# Swap by swap: a minibinder for Thermoproteota adenylate kinase

The target was adenylate kinase from Thermoproteota, an enzyme that transfers phosphate between adenine nucleotides. Its site combined a largely hydrophobic helical surface, several strand residues and a loop bearing arginine and tyrosine side chains.

Target sequence: MRHPFKVVVVTGVPGVGKTTVIKELQGLAEKEGVKLHIVNFGSFMLDTAVKLGLVEDRDKIRTLPLRRQLELQREAAKRIVAEASKALGGDGVLIIDTHALVKTVAGYWPGLPKHVLDELKPDMIAVVEASPEEVAARQARDTTRYRVDIGGVEGVKRLMENARAASIASAIQYASTVAIVENREGEAAKAAEELLRLIKNL

Starting minibinder, 75 residues with three helices: GKRPLTAADRAEFDRRFAEIKRRYAALMRAGEPVTSELMLDFLRLVVEYMDNFEIDDGGDEDVTDFIWEIFANFR

In silico complex, binder last:
Amino acid sequence: MRHPFKVVVVTGVPGVGKTTVIKELQGLAEKEGVKLHIVNFGSFMLDTAVKLGLVEDRDKIRTLPLRRQLELQREAAKRIVAEASKALGGDGVLIIDTHALVKTVAGYWPGLPKHVLDELKPDMIAVVEASPEEVAARQARDTTRYRVDIGGVEGVKRLMENARAASIASAIQYASTVAIVENREGEAAKAAEELLRLIKNL
Amino acid sequence: GKRPLTAADRAEFDRRFAEIKRRYAALMRAGEPVTSELMLDFLRLVVEYMDNFEIDDGGDEDVTDFIWEIFANFR
Repeated sequence: MRHPFKVVVVTGVPGVGKTTVIKELQGLAEKEGVKLHIVNFGSFMLDTAVKLGLVEDRDKIRTLPLRRQLELQREAAKRIVAEASKALGGDGVLIIDTHALVKTVAGYWPGLPKHVLDELKPDMIAVVEASPEEVAARQARDTTRYRVDIGGVEGVKRLMENARAASIASAIQYASTVAIVENREGEAAKAAEELLRLIKNL
Repeated sequence: GKRPLTAADRAEFDRRFAEIKRRYAALMRAGEPVTSELMLDFLRLVVEYMDNFEIDDGGDEDVTDFIWEIFANFR
């Protein structure tokens, strides 16, 4: 059973400008009277880890194996839905800023696994994209962040293709629409306009 | 309460976060997962700043993306 409010997951490879598009979307929604509740999934994962006492207790950290991270993701998703229900009531749009795919030392890790999707029940998964050249350039300027062997523009292209594929695979599970939203340099407002237009048709 | 994040406070956060990222990078280059020690140090850093400072609601994309990377690689 879907939530009484619309659920839109916004994802994208690091460097596509997803946060800027979401900020523009917020401003447009205010102007047009669309009620939004915007959350970042990573922030809720952090908050959930704190509330489970993981920060204050080294023994709990030692007992948090990789397989239990799906439990953390699921609990964060539950908390997001509960907060959105309180903020939105029976209408409006929950916007979830997250990642569909993360590269790890053990391969690609899905950010929208079954246990998360079962809680979110997304109506739409929006994939924000930018030119691989622009993304690679933005990633290269961040000399403080390790991105071993990204492979420059070709590596970014591959990651974007795989992230889109992962997003489609997740969308199939809940019959979500998939929106591909192009964010050209300096045109985040146009990307946000397109996204809001698509959201209004849900 | 929280107080505004000054330029000096931000510079100190950036320095400590850069150290976390450097330790993370060393593990990733070795093909090793994130250790409990590194995860705890990261969580404590972020919680310390969340508790003491007003942080931009738009978030720091570098921090939020790193949250995903560090959690995904914590085995």

All structures were computed, and every verdict on binding came from a prediction about the interface, not a measurement.

## 1. p.Lys21Trp and p.Glu61Gln

This pair was predicted to be neutral, so the start remained the running best. Binder Lys21 had hydrogen-bonded to target Thr144, whereas tryptophan lay against target Arg145, Tyr146 and Arg147. Binder Gln61 gained a hydrogen bond to target Thr19, but binder Phe66 and Glu69 lost contacts with target Arg145, perhaps cancelling any benefit.

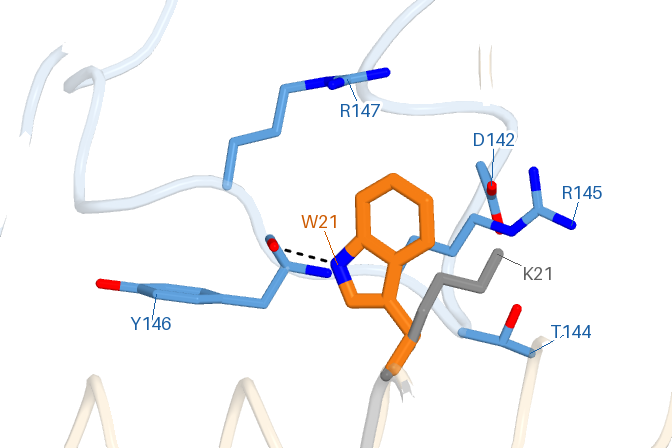
p.Lys21Trp near target Thr144, Arg145, Tyr146 and Arg147, with the old side chain gray, the new one orange and target residues blue. Throughout, dashed lines are the polar contacts of just the one model drawn; a bond that most other predictions lack is treated as absent in the text.

## 2. p.Asp62Asn and p.Ala72Lys

These swaps brought a large predicted loss, and the binder could not be placed reliably. Its Asp62 had formed a salt bridge with target Arg145, and its Ala72 had rested on target Val102 and Trp109. Either removing the acid or crowding that hydrophobic spot with lysine could have been responsible.

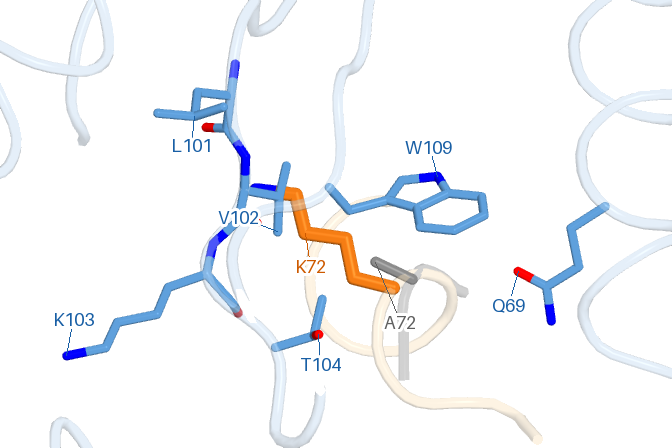
p.Ala72Lys overlaid on the earlier pose, near target Val102 and Trp109.

## 3. p.Val47Lys

The swap was predicted to improve binding and became the running best. On binder helix 2, valine had scarcely reached target Val50 and Val55. Lysine lay against both, probably because its long hydrocarbon stem spanned the gap. Binder Arg44 also settled against target Val55, although binder Asp62 lost its salt bridge.

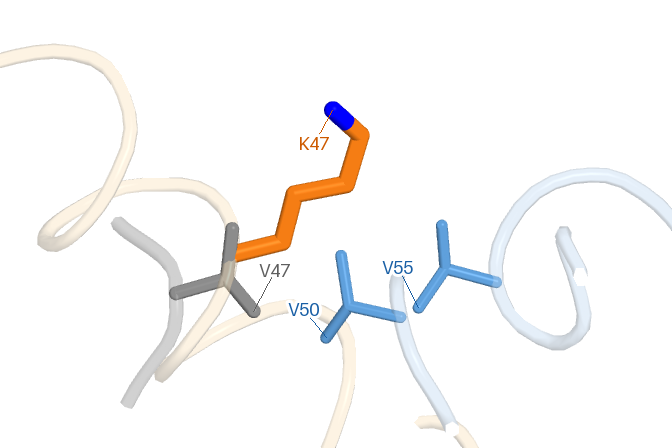
p.Val47Lys beside target Val50 and Val55.

## 4. p.Met28Glu and p.Phe71Ser

By the model, this variant was far less likely to bind, and it had no dependable pose. Binder Met28 had touched target Val105 and Val148, while binder Phe71 had covered target Met45 and Leu72. An acid and a small polar residue presumably suited those greasy patches poorly, though their effects were not separated.

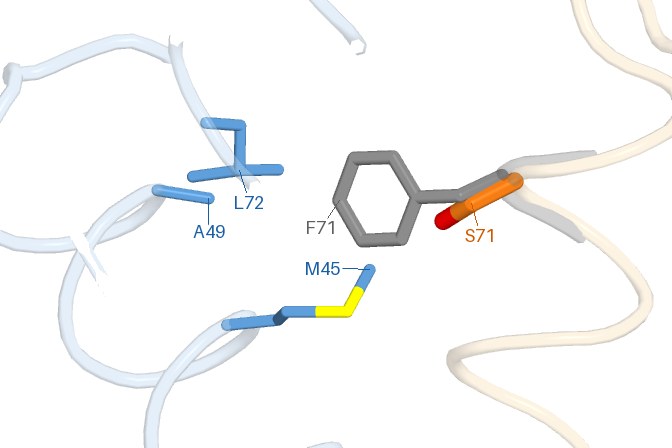
p.Phe71Ser overlaid on the earlier pose, near target Met45, Ala49 and Leu72.

## 5. p.Asp57Asn and p.Phe74Tyr

Together these gave a predicted gain, and both were carried forward. Near the binder's C terminus, Tyr74 kept phenylalanine's contacts with target Leu64 and Gln69 and added a hydrogen bond to the backbone of target Ile61. Binder loop residue 57 made no lasting contact in either form, while binder Asp62 regained its salt bridge. The new hydroxyl offered a plausible explanation, but neither swap was tested alone.

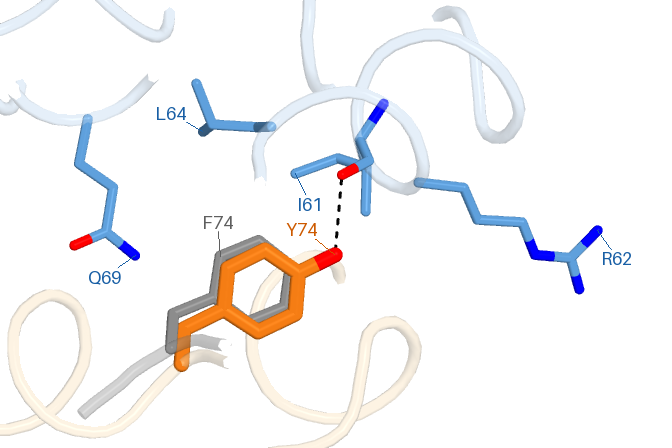
p.Phe74Tyr among target Ile61, Arg62, Leu64 and Gln69.

## 6. p.Glu37Tyr and p.Asn73Phe

This step was predicted to impair binding. Binder residue 37 traded a salt bridge with target Arg58 for a hydrogen bond. Binder Phe73 touched target Thr104, Val105 and Val148 but lacked asparagine's hydrogen bond to the Val105 backbone. The extra aromatic surface apparently did not repay the polar interactions given up.

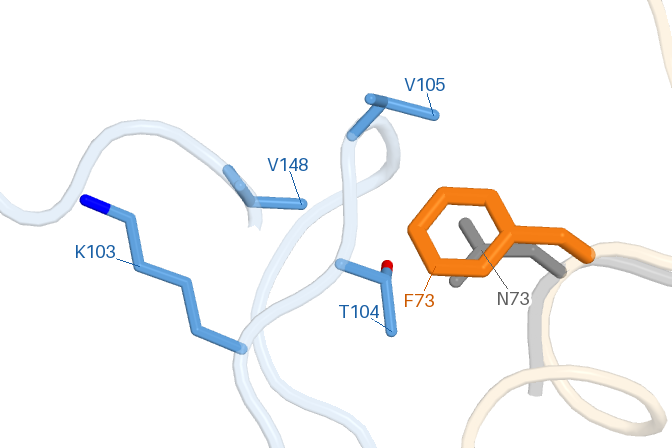
p.Asn73Phe beside target Thr104, Val105 and Val148.

## 7. p.Ser36Glu

Predicted binding stayed about the same, and the swap was not kept. Serine on binder helix 2 had only grazed target Ile61 and Arg62, whereas glutamate formed a salt bridge with Arg62. Contacts lost elsewhere, between binder helix 1 and target Thr144 and Tyr146, may have offset it, although that helix gained others.

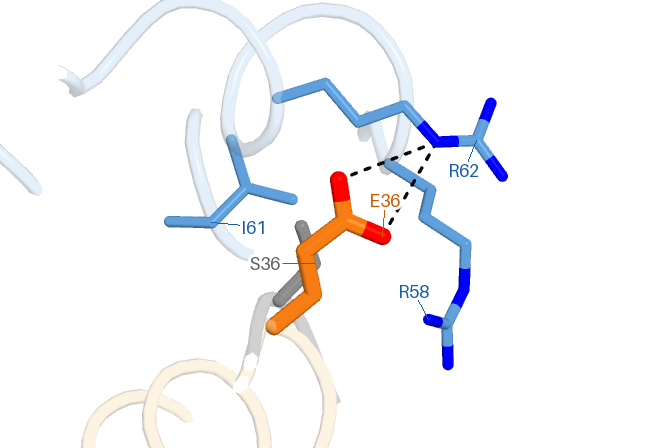
p.Ser36Glu near target Arg58, Ile61 and Arg62.

## 8. p.Phe71Tyr

This swap was predicted to be neutral, so phenylalanine stayed. Binder Tyr71 still covered target Met45 and Leu72 and additionally leaned on target Leu64 and Gln69. The ring common to both residues seemed to do the useful work, with the hydroxyl merely tolerated.

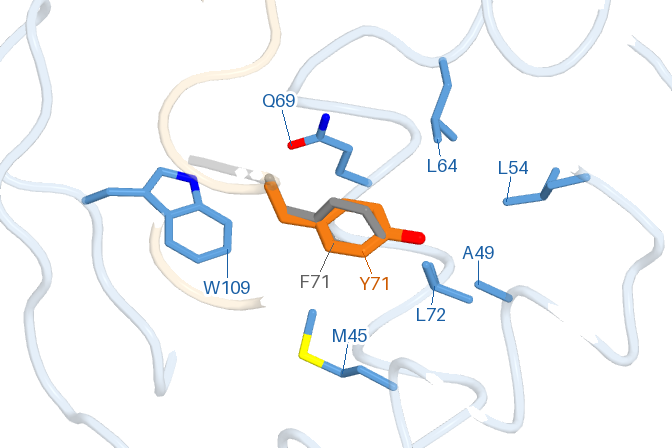
p.Phe71Tyr among target Met45, Leu64, Gln69 and Leu72.

## 9. p.Leu43Lys and p.Tyr74Glu

The pair was predicted to diminish binding sharply, and no trustworthy complex emerged. Binder Leu43 had touched target Ala49, and binder Tyr74 had engaged target Ile61, Leu64 and Gln69. Both swaps put charge into mostly nonpolar surroundings, where shedding water was probably costly.

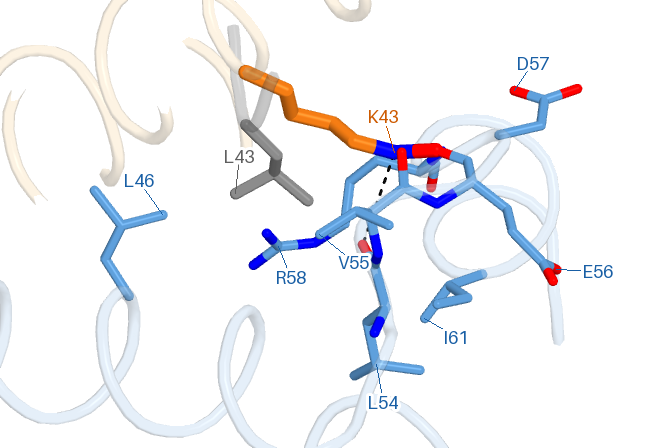
p.Leu43Lys near target Leu46, Leu54, Val55 and Ile61.

## 10. p.Asp62Glu and p.Ile67Glu

A large predicted loss followed these swaps on binder helix 3. Glu62 kept the negative charge but lost the salt bridge to target Arg145. Binder Ile67 had sat against target Gly42, Met45 and Leu46, whereas glutamate dropped the Met45 contact and hydrogen-bonded to target Ser43. That bonding apparently could not compensate for the broken bridge, the charge on a hydrophobic patch, or both.

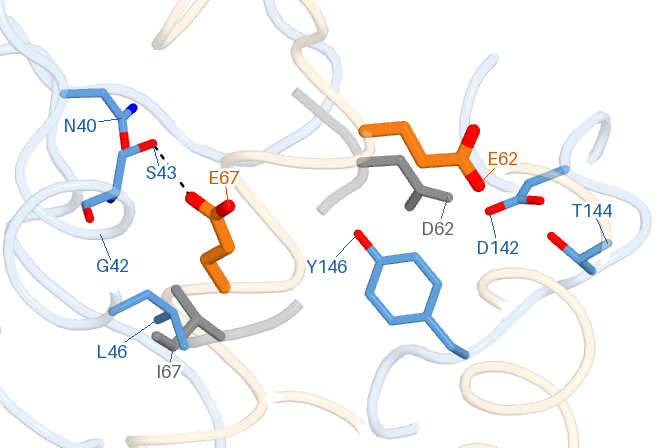
p.Ile67Glu and p.Asp62Glu with target Gly42, Ser43, Leu46, Thr144 and Tyr146.

## 11. p.Asp65Arg

On its own, this swap was predicted to be strongly deleterious, leaving the binder's placement uncertain. Its Asp65 had hydrogen-bonded to target His99 and, through its backbone, to target Arg145. A long cation probably fitted poorly and faced repulsion from target Arg145 and Arg147.

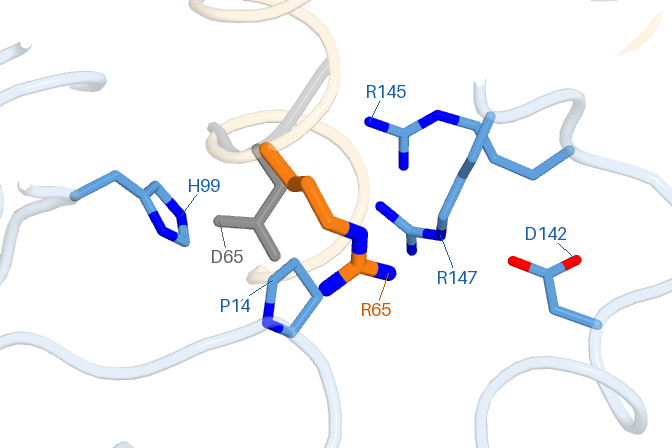
p.Asp65Arg overlaid on the earlier pose, near target His99, Arg145 and Arg147.

## 12. p.Phe66Lys

The model rated this variant much less likely to bind and found no convincing pose. Binder Phe66 had rested against target Arg145. An aromatic ring can pair favorably with arginine, whereas lysine likely set one positive charge against another.

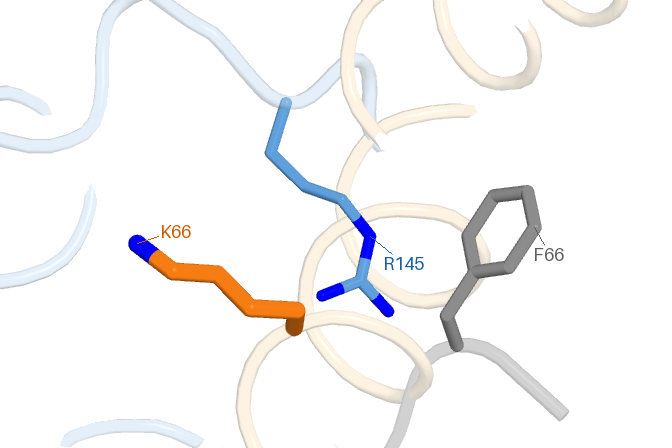
p.Phe66Lys overlaid on the earlier pose, beside target Arg145.

## 13. p.Glu37Tyr and p.Lys47Trp

The result was a large predicted loss, with no reliable bound arrangement. Binder Glu37 had paired with target Arg58, and binder Lys47 had lain across target Val50 and Val55. Because the step 6 variant held a pose with Tyr37, tryptophan's bulk was a reasonable suspect, though an unproven one.

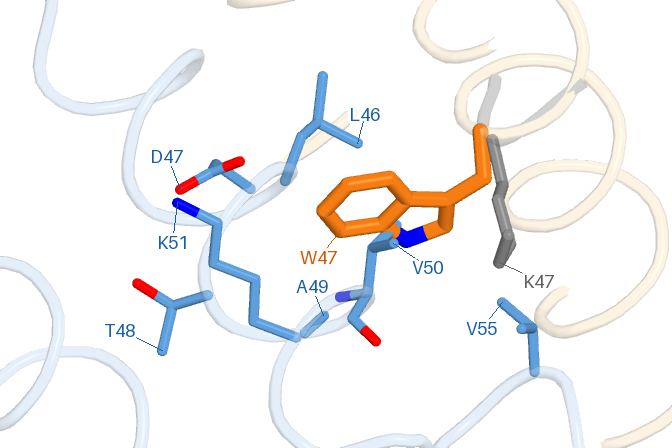
p.Lys47Trp overlaid on the earlier pose, near target Val50, Lys51 and Val55.

## 14. p.Val46Ala and p.Asn57Phe

This combination was predicted to boost binding and became the running best. Binder residue 46 still touched target Leu46 as alanine, and binder Phe57 now reached that same leucine from the loop, where asparagine had made no steady contact. The smaller residue may have made room for the ring, but the credit belonged to the pair.

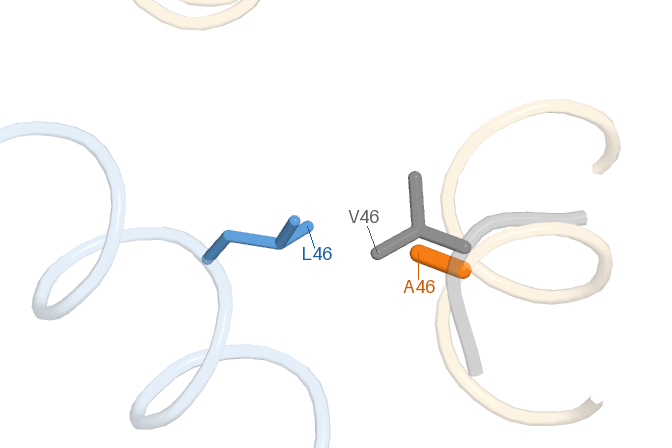
Binder p.Val46Ala beside target Leu46.

## 15. p.Arg44Val

There was no clear predicted gain or loss, and arginine stayed. Binder Arg44 had touched target Val55 and hydrogen-bonded to its backbone, but also sat near the like charge of target Arg58. Valine gave up both the favorable contacts and the likely repulsion, plausibly an even trade. Binder Lys47 meanwhile formed a salt bridge with target Glu56.

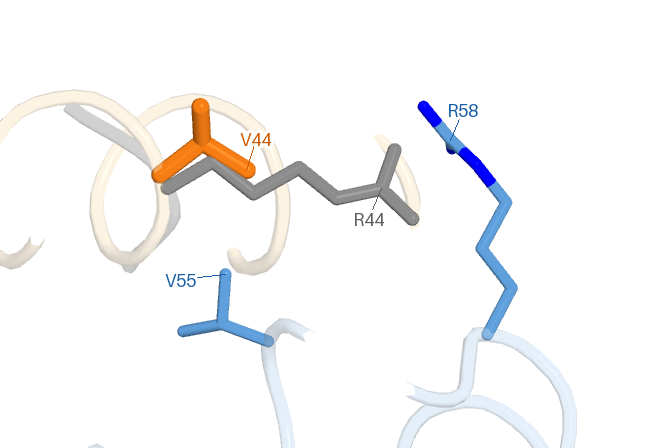
p.Arg44Val near target Val55 and Arg58.

## 16. p.Thr64Met

Methionine here was predicted to impair binding. Binder Thr64 had touched target Asn40, and the longer side chain also reached target Gly42 and Ser43. However, binder Glu37 lost its salt bridge, and binder Phe42 and Met50 lost contact with target Leu46 and Asp47, respectively. Added bulk on helix 3 may have nudged helix 2 out of position.

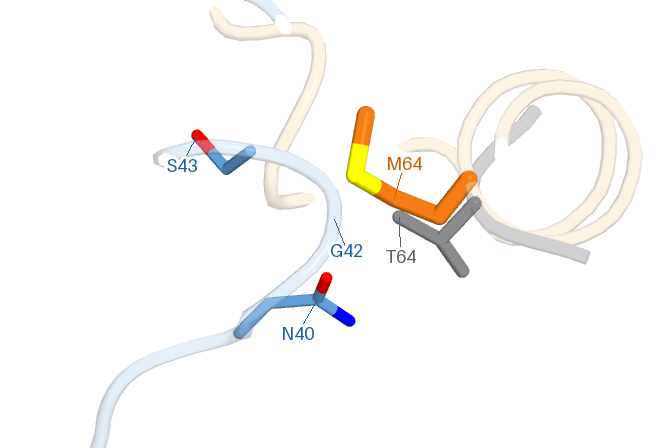
p.Thr64Met beside target Asn40, Gly42 and Ser43.

## 17. p.Ser36Gln

This swap was predicted to be beneficial and was kept. Binder Gln36 lay against target Ile61 and Arg62, which serine had hardly reached. Binder Lys47 gained a salt bridge with target Glu56, while binder Arg44 let go of target Val55. Glutamate, on an earlier background, had engaged only Arg62 and made little difference, so covering both residues may have mattered more than pairing charges.

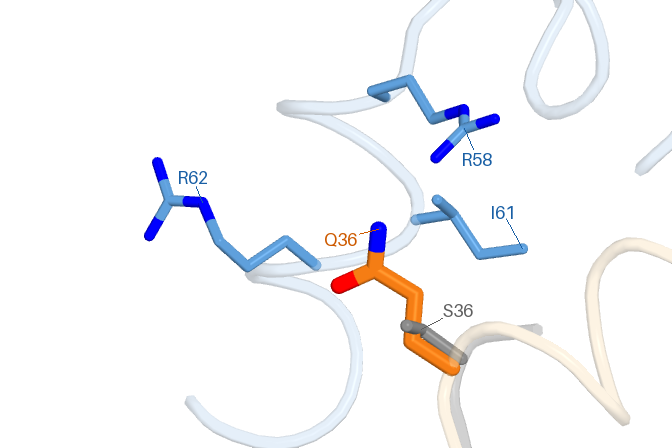
p.Ser36Gln near target Arg58, Ile61 and Arg62.

## The overall best and what the target favored

The step 17 design ranked highest and was, by the model, far more likely to bind than the start, with a confidently predicted interface. Its net changes were p.Ser36Gln, p.Val46Ala, p.Val47Lys, p.Asp57Phe and p.Phe74Tyr.

Final sequence: GKRPLTAADRAEFDRRFAEIKRRYAALMRAGEPVTQELMLDFLRLAKEYMDNFEIDFGGDEDVTDFIWEIFANYR

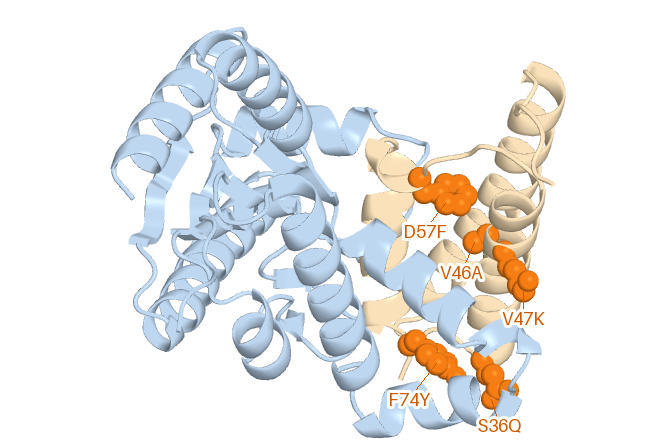
The final complex, with the target pale blue, the binder pale orange and side chains that differ from the start as orange spheres.

The predictions favored a hydrophobic face on binder helix 3: Ile67 against target Leu46, an aromatic ring at 71 against target Leu72, and small Ala72 against target Val102 and Trp109. Binder Trp68 sat among target Phe41, Met45, His99 and Val102, but was never varied. Around this core, the favored design kept binder Asp62 and Asp65 facing target Arg145 and Arg147, binder Glu37 facing target Arg58, and binder Asn73 and Tyr74 hydrogen-bonding to the target's backbone.

Along binder helix 2 and the following loop, the model preferred side chains that reached nearby hydrophobic surface: glutamine at 36, lysine at 47, and phenylalanine at 57 together with alanine at 46. It disfavored arginine at 65, lysine at 66 and methionine at 64. The paired swaps also argued, less directly, against charges at binder positions 28, 43, 67, 72 and 74. Above all, the predictions favored judging each new contact by what it cost elsewhere in the interface.